A nanobody against the Death-on-curing protein of Bifidobacterium dolichotidis

The surface that this nanobody covers on the Death-on-curing protein of Bifidobacterium dolichotidis is mostly helical. One helix mixes charged and hydrocarbon side chains, another contributes a run of methionines, and loops border the site. Everything said here about structure and binding comes from computation, and none of it has been measured.

The target sequence is: MIRVNYEEVLHIHDELIRRFGGSFGLRSESSLRAAVDQPYLSFEGKDLYPSIIDKAACLGFGIIQSHAFVDGNKRTGGMCAMMLLSINGISFSPDDQEWRDVLLLVASNKMNRDEFNKWLHAAVE

The starting nanobody is: QVQLQESGGGLVQAGGSLRLSCAASGSGSSPFAMGWYRQAPGKQREFVAISLGDYTRYAGSVKGRFTISRDNAKNTVYLQMNSLEPEDTAVYYCNVIHNWQEYWGQGTQVTVSA

This is the structural model for those sequences.
């Protein structure tokens, strides 16, 4: 499988800020690296996030909740999840308003990690 | 909304070159990301290359042989394919991410004969 790496997340963030506004800036490199690496963690030889969809949900949720950027955490997390699905050949075409609402719910702590994972599985099937 | 038109596919001998083009219409502004995927008969669609701002990424199997580029004024992405091999035979699909949605072209056939 193809990963979205730390450097790519920075590029995605910078492009989103350039296009849609907001402030550049990374408050915590360590928090962002933790969020970017978490999808690929294993314990006792088993992936904590087995499927590509599980990994994409983990990546998006983790970036949003990391608050590592000064601005654009919600947008960056959402786009990184989309990118991970896309580069691994998984089509993702949710209703535009529903996608925006879901990202807002994650960012406002009204949708937890498991709920976002379930939503993403339903959205790609 | 966004409509994608690929061109430039065809039949070429091994070692040859082709240049694919994909024009995005109806986007209004330059797309966030533009890229190429391919699907050989009986296989899953696979990533080839993506362009996002000044950032580019290639699948390992094409790195060094293929080059992606964009003309943002024309909302067009290109794939220069050099040193083509029979294993590159596939339908090549243009892919665009614009306004948080993913769009696909209808594909262009590339056939590389031995």
């Amino acid at each position: 499988m193809i990963r979205v790496n730390y450097e790519e997340v920075l590029h995605i963030h910078d492009e989103l800020i350039r296009r849609f506004g907001g402030s550049f800036g990374l408050r915590s490199e360590s928090s962002l690296r933790a969020a970017v690496d978490q999808p690929y963690l294993s314990f006792e030889g088993k992936d904590l996030y087995p499927s590509i969809i599980d990994k994409a949900a983990c990546l998006g949720f983790g970036i949003i909740q990391s608050h590592a950027f000064v601005d654009g955490n919600k947008r960056t997390g959402g786009m990184c999840a989309m990118m991970l699905l896309s580069i691994n050949g998984i089509s993702f075409s949710p209703d535009d308003q529903e996608w925006r609402d879901v990202l807002l719910l994650v960012a406002s702590n009204k949708m937890n990690r498991d709920e976002f994972n379930k939503w993403l599985h339903a959205a790609v099937e | 909304q966004v409509q994608l038109q690929e061109s430039g596919g065809g039949l070429v001998q091994a070692g040859g070159s082709l240049r694919l083009s994909c024009a995005a219409s109806g986007s209004g502004s330059s797309p966030f990301a533009m890229g190429w995927y391919r699907q050989a008969p009986g296989k899953q669609r696979e990533f080839v290359a993506i362009s996002l701002g000044d950032y580019t990424r290639y699948a390992g199997s094409v790195k060094g042989r293929f080059t992606i580029s964009r003309d943002n004024a024309k909302n067009t992405v290109y794939l220069q394919m050099n040193s083509l091999e029979p294993e590159d035979t596939a339908v090549y699909y243009c892919n665009v991410i614009h306004n948080w949605q993913e769009y696909w072209g209808q594909g262009t056939q590339v056939t590389v004969s031995a």

Residues are numbered sequentially along each chain, without an antibody numbering scheme. At the start, the binder's CDR1 lies along the target helix from I12 to R19, CDR2 faces target E8 through E15, and CDR3 reaches the helix bearing target R75, M79 and S86. Each trial changes the best binder so far, called the parent, and is compared with it.

The first trial is G53K, and the predicted verdict is a loss. Glycine 53 in CDR2 only grazes target E15. The lysine rests against that glutamate, but it also brings a positive charge near target R18, and the binder's neighbouring L52 loses its own contact with E15. Repulsion and the disturbed leucine may together outweigh the new contact.

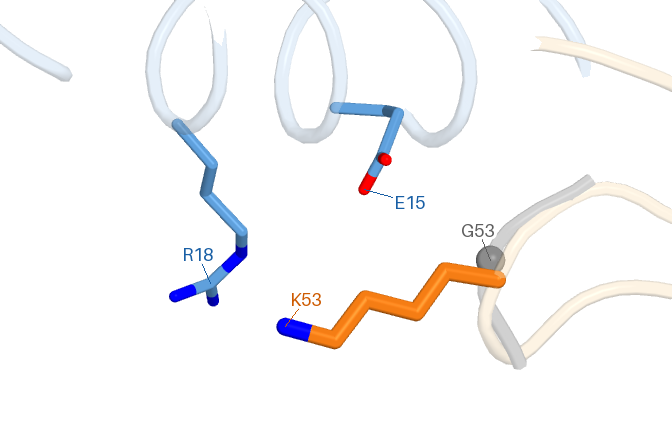
G53K beside target E15 and R18, with the old side chain gray, the new one orange and target residues blue. The close-ups each come from a single predicted structure, whose polar contacts are dashed; the text follows the consensus of the predictions, so the two can differ.

Y55I+I97V probably binds more loosely than the parent, according to the prediction. In CDR2, isoleucine keeps the tyrosine's packing against target E8 and H11 but cannot make its hydrogen bond to E8. In CDR3, the shorter valine still reaches target M79 but no longer M83. Binder L52 gains a backbone hydrogen bond to target H11 while leaving E15, and binder W100 leaves target L16. Thinner packing is a plausible cause, though neither change can be singled out.

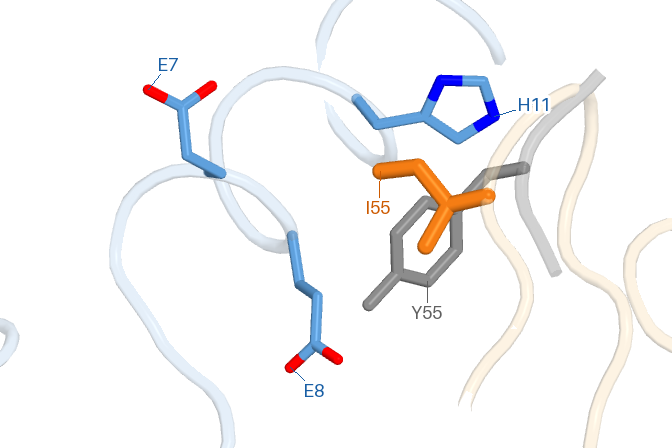
Y55I with target E7, E8 and H11.

S30T+W100F is predicted to strengthen binding. In CDR1, threonine keeps the backbone hydrogen bond to target R19 and gives up the serine's side-chain bond. In CDR3, the tryptophan lies against target L16, R75, G78 and M79. Phenylalanine lets go of G78, retains the others and adds F20 and M82, which suggests that the smaller ring sits better in this largely nonpolar hollow. The trial does not separate the two changes, and both pass into the new parent.

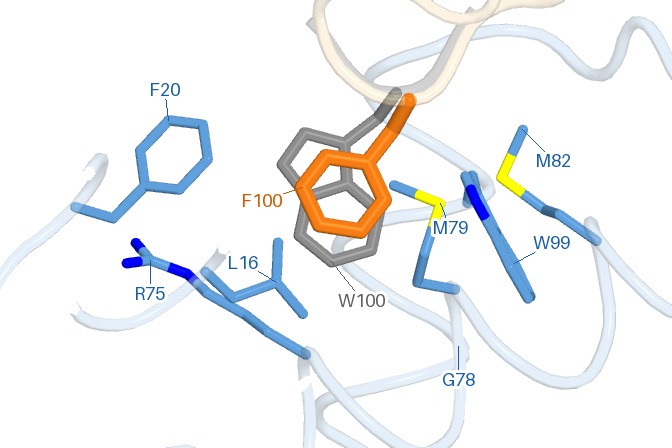
W100F among target L16, F20, R75, G78, M79 and M82.

Modelled with the target, Y55E+F100Y appears to be a much weaker binder. Glutamate at 55 still touches target H11 but loses both the packing and the hydrogen bond with E8, whose negative charge it shares. Tyrosine at 100 forms a hydrogen bond to the backbone of target R75 and loses contact with F20. Binder L52 also gains a backbone bond to target H11. Either change could be costly, and the added bonds do not rescue the pair.

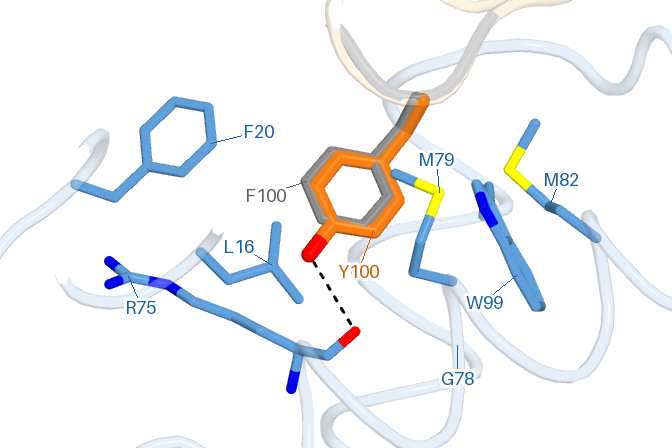
F100Y with target L16, F20, R75, M79 and M82.

For N95R+E102D, the computed verdict is a loss. Asparagine 95, at the base of CDR3, scarcely meets target S86. Arginine packs against it and makes hydrogen bonds to its side chain and to the backbone of target S86 and I90, while binder W104 gains a bond to target S91. Aspartate at 102, one carbon shorter than glutamate, loses the bond to S86 and only brushes nearby residues. The contacts alone do not explain the loss, although fitting a bulky charged group here may carry a cost.

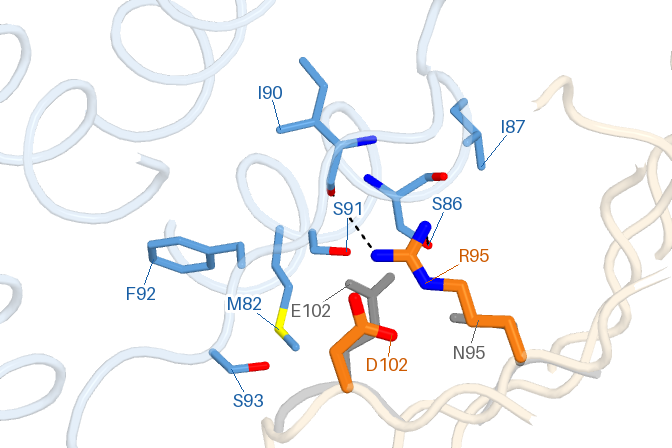
N95R+E102D near target M82, S86, I87, I90, S91, F92 and S93.

G53T+Y55I is expected to bind less tightly than the parent. Threonine settles against target E15, and binder L52 again loses that contact. Isoleucine keeps the packing on target E8 and H11 without the hydrogen bond. Elsewhere, binder D54 gains a bond to target H11, and binder R70 is no longer close to the like charge of target R19, but neither is enough. Both side chains tried at 53 coincide with L52 leaving E15, so glycine may serve by leaving room.

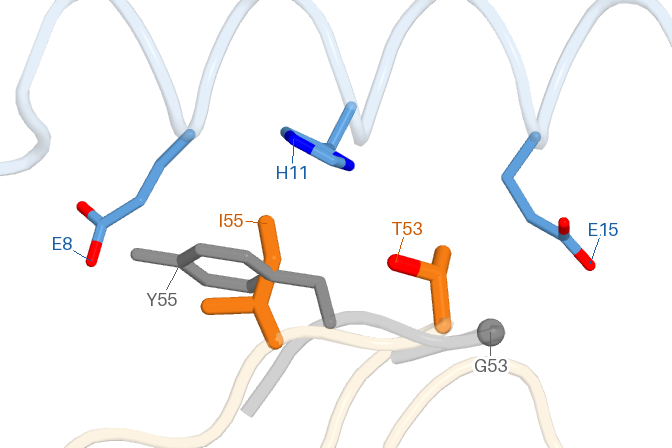
G53T+Y55I facing target E8, H11 and E15.

R57K is predicted to strengthen binding greatly. The CDR2 arginine packs against target E8, forms a salt bridge with it and donates a hydrogen bond to the backbone of target R3. Lysine preserves both interactions with E8 and drops the bond to R3. Its smaller charged tip may be easier to accommodate, but the contacts do not account for so large a gain. The parent now carries S30T+R57K+W100F.

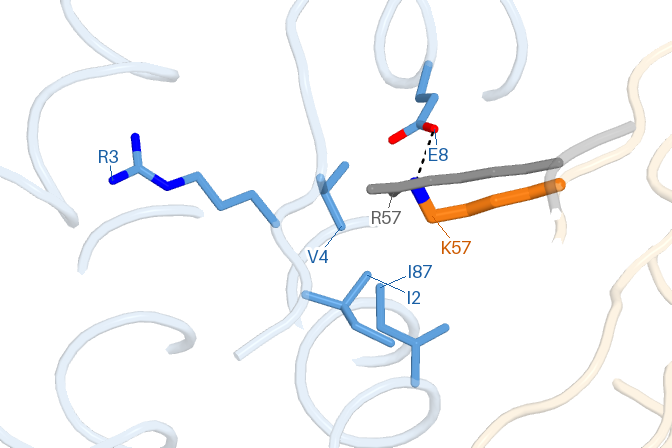
R57K with target I2, R3, V4, E8 and I87.

The F100L variant looks like a weaker binder in the model. Leucine holds on to target M79 and M82 and makes a backbone hydrogen bond to target W99, but it gives up the ring's contacts with L16, F20 and R75. Being hydrophobic is apparently not sufficient here. A broad, flat ring can span both helices, whereas the leucine keeps to one.

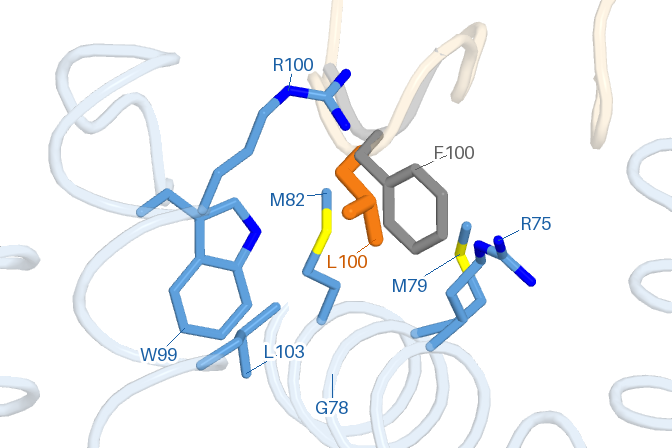
F100L near target R75, M79, M82 and W99.

For T30S, the predicted verdict is neutral, and the parent keeps its threonine. Serine restores the side-chain hydrogen bond to target R19 alongside the backbone bond that both residues make. A bond to an exposed arginine competes with water and may be worth little. This reversal also suggests that W100F supplied the earlier gain from S30T+W100F.

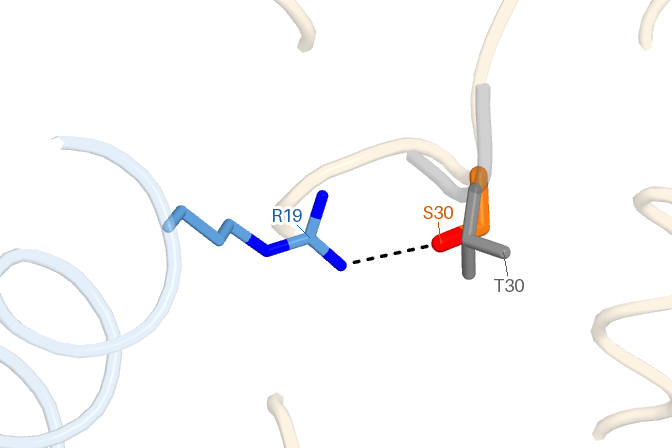
T30S beside target R19.

P31V is probably indistinguishable from the parent in predicted binding, and it is not adopted. Valine makes the same backbone hydrogen bond to target R19 as proline, while the adjacent binder F32 loses contact with target I12. CDR1 seems to hold R19 through its main chain, which would explain its tolerance of these side-chain changes.

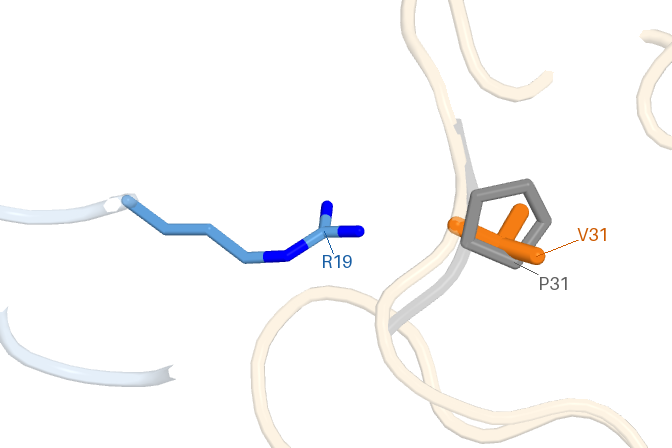
P31V beside target R19.

Y55W is predicted to leave binding about the same, so tyrosine stays. Tryptophan covers target E8 and H11 as tyrosine does, but without the hydrogen bond to E8. That bond therefore looks dispensable when a large aromatic face remains. The losses of the two isoleucine variants may owe more to the missing ring, or to their accompanying changes, than to the missing hydroxyl.

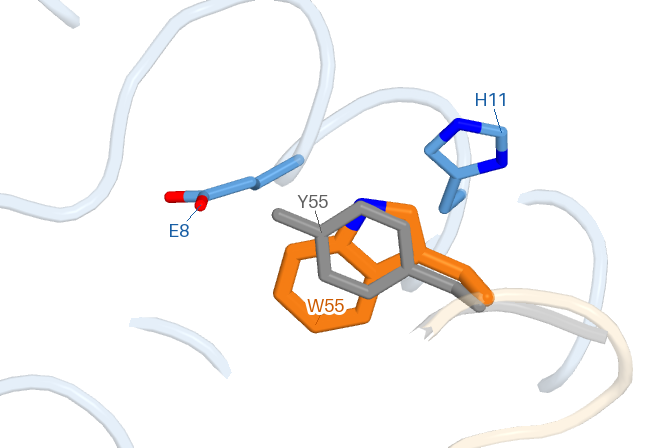
Y55W against target E8 and H11.

L52R+F100K appears, when modelled, to be a far weaker binder. In the parent, L52 lies against target H11, I12 and E15, and F100 fills the hollow between the helices. The variant yields no reliable bound arrangement, so its contacts cannot be described. Both changes put a positive charge where a nonpolar side chain was packed, and the lysine would be near target R75. Either could plausibly disrupt the interface.

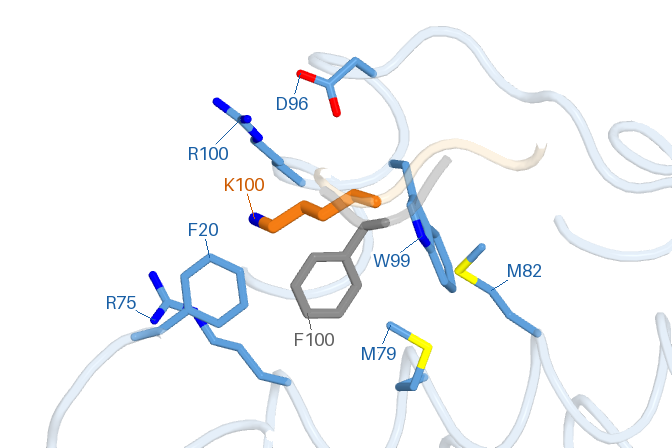
F100K, with the variant overlaid on the parent's pose, near target F20, R75, M79, M82, D96 and W99.

The computed verdict on G53K+Y55S is a large loss. Lysine again touches target E15 and approaches the positive charge of R18. Serine retains contact with target H11 but loses all interaction with E8, and binder I97 comes away from target M83. G53K alone gave a more moderate loss on an earlier parent, so removing the ring at 55 probably adds to the damage.

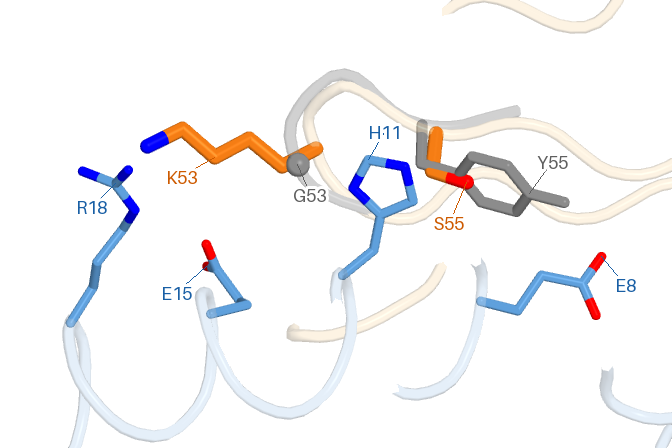
G53K+Y55S with target E8, H11, E15 and R18.

T30S+D54G is likely to bind more loosely than the parent, by prediction. Serine regains its side-chain bond to target R19, and neither aspartate nor glycine at 54 has a lasting contact with the target. Since T30S alone is neutral on this parent, D54G is the likelier cause. Binder L52 loses target E15 once more, perhaps because a second consecutive glycine loosens CDR2. A residue can matter without touching the target.

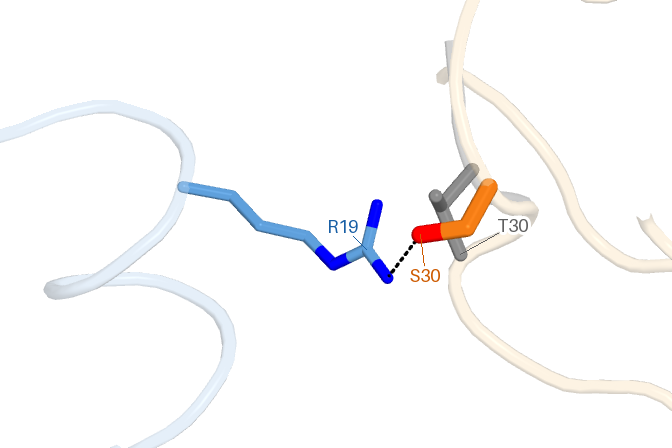
T30S next to target R19.

Y55N+K57G is predicted to weaken binding sharply. Asparagine touches only target H11, and glycine at 57 has no persistent contact at all. The pair thus strips target E8 of the ring's packing and hydrogen bond as well as the lysine's packing and salt bridge. Their separate shares are unknown, but the result fits E8 being an anchor for CDR2.

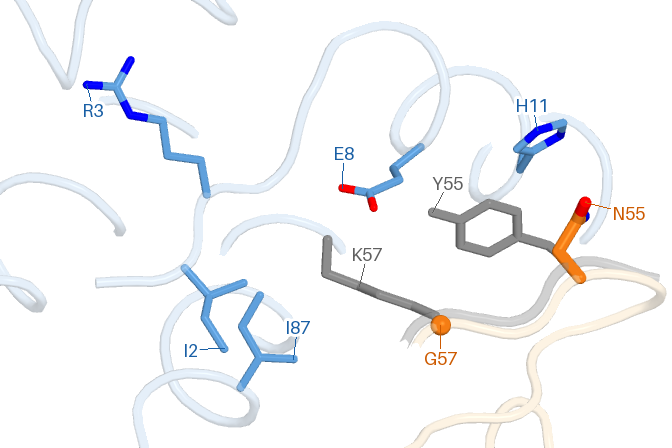
Y55N+K57G with target I2, R3, E8, H11 and I87.

In the modelled complex, F100D seems a much weaker binder. Aspartate forms a salt bridge with target R75 but loses all the ring's packing against L16, F20, R75, M79 and M82. One ion pair apparently cannot repay the cost of emptying a nonpolar hollow and drawing a carboxylate partly out of water.

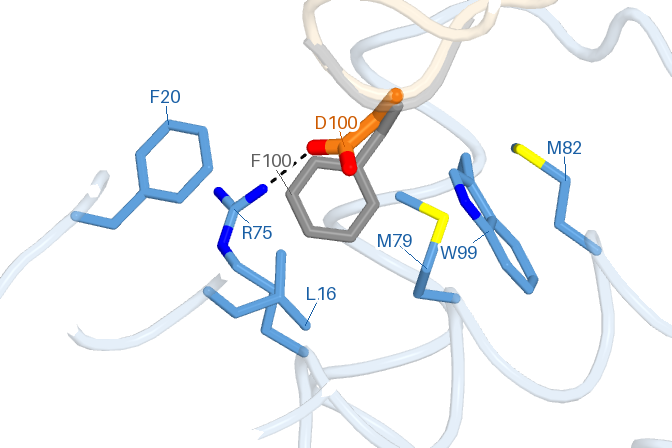
F100D among target L16, F20, R75, M79 and M82.

For F32Y+N99E, the predicted verdict is a large loss. F32 in CDR1 lies against target I12, E15, L16, R19 and M79. Tyrosine gains a hydrogen bond to the backbone of I12 but no longer packs against I12 or L16. In CDR3, asparagine 99 skims target F20 and D96, while glutamate skims only D96, another acid. A hydroxyl crowding the ring's seat and an unfavorable charge are both possible causes, and the trial cannot distinguish them.

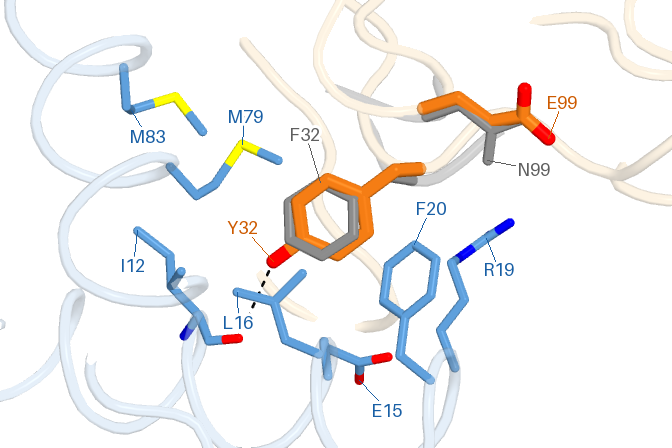
F32Y+N99E with target I12, E15, L16, R19, F20, M79 and M83.

The best design overall carries S30T+R57K+W100F. It is predicted to bind far better than the starting nanobody, and its interface is modelled with confidence.

Its sequence is: QVQLQESGGGLVQAGGSLRLSCAASGSGSTPFAMGWYRQAPGKQREFVAISLGDYTKYAGSVKGRFTISRDNAKNTVYLQMNSLEPEDTAVYYCNVIHNFQEYWGQGTQVTVSA

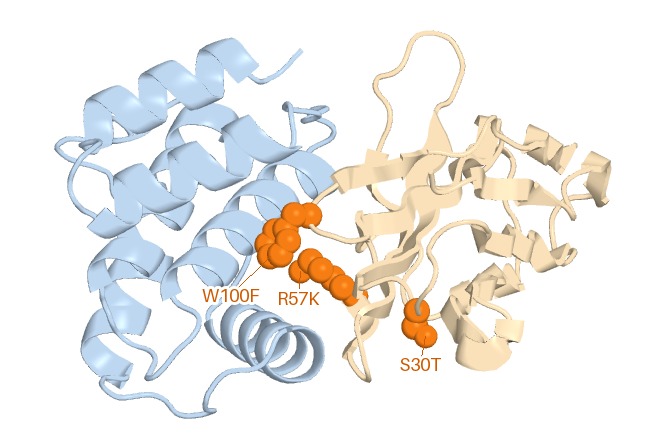
The whole final complex, with the target pale blue, the binder pale orange and the side chains that differ from the start as orange spheres.

Against this target, the predictions favor a nonpolar centre with a well-placed positive charge at its edge. Binder position 100 does best with phenylalanine, spanning target L16, F20, R75, M79 and M82. Binder F32, L52 and I97 extend the packing over target I12, E15, M79 and M83, although they were only changed in pairs. Target E8 is best met by lysine at 57 and an aromatic ring, tyrosine or tryptophan, at 55. Positions 30 and 31 tolerate modest changes that keep their backbone bonds to target R19. The framework residues Y37, R45, F47 and I50 complete the modelled interface, but their importance is untested.

The predictions argue against charged or smaller aliphatic side chains at 100, short polar ones at 55, added bulk at 53 and glycine at 54. They also give little reason to trade packing for a new hydrogen bond or salt bridge, since the favored designs keep the target's nonpolar surface covered and its E8 engaged.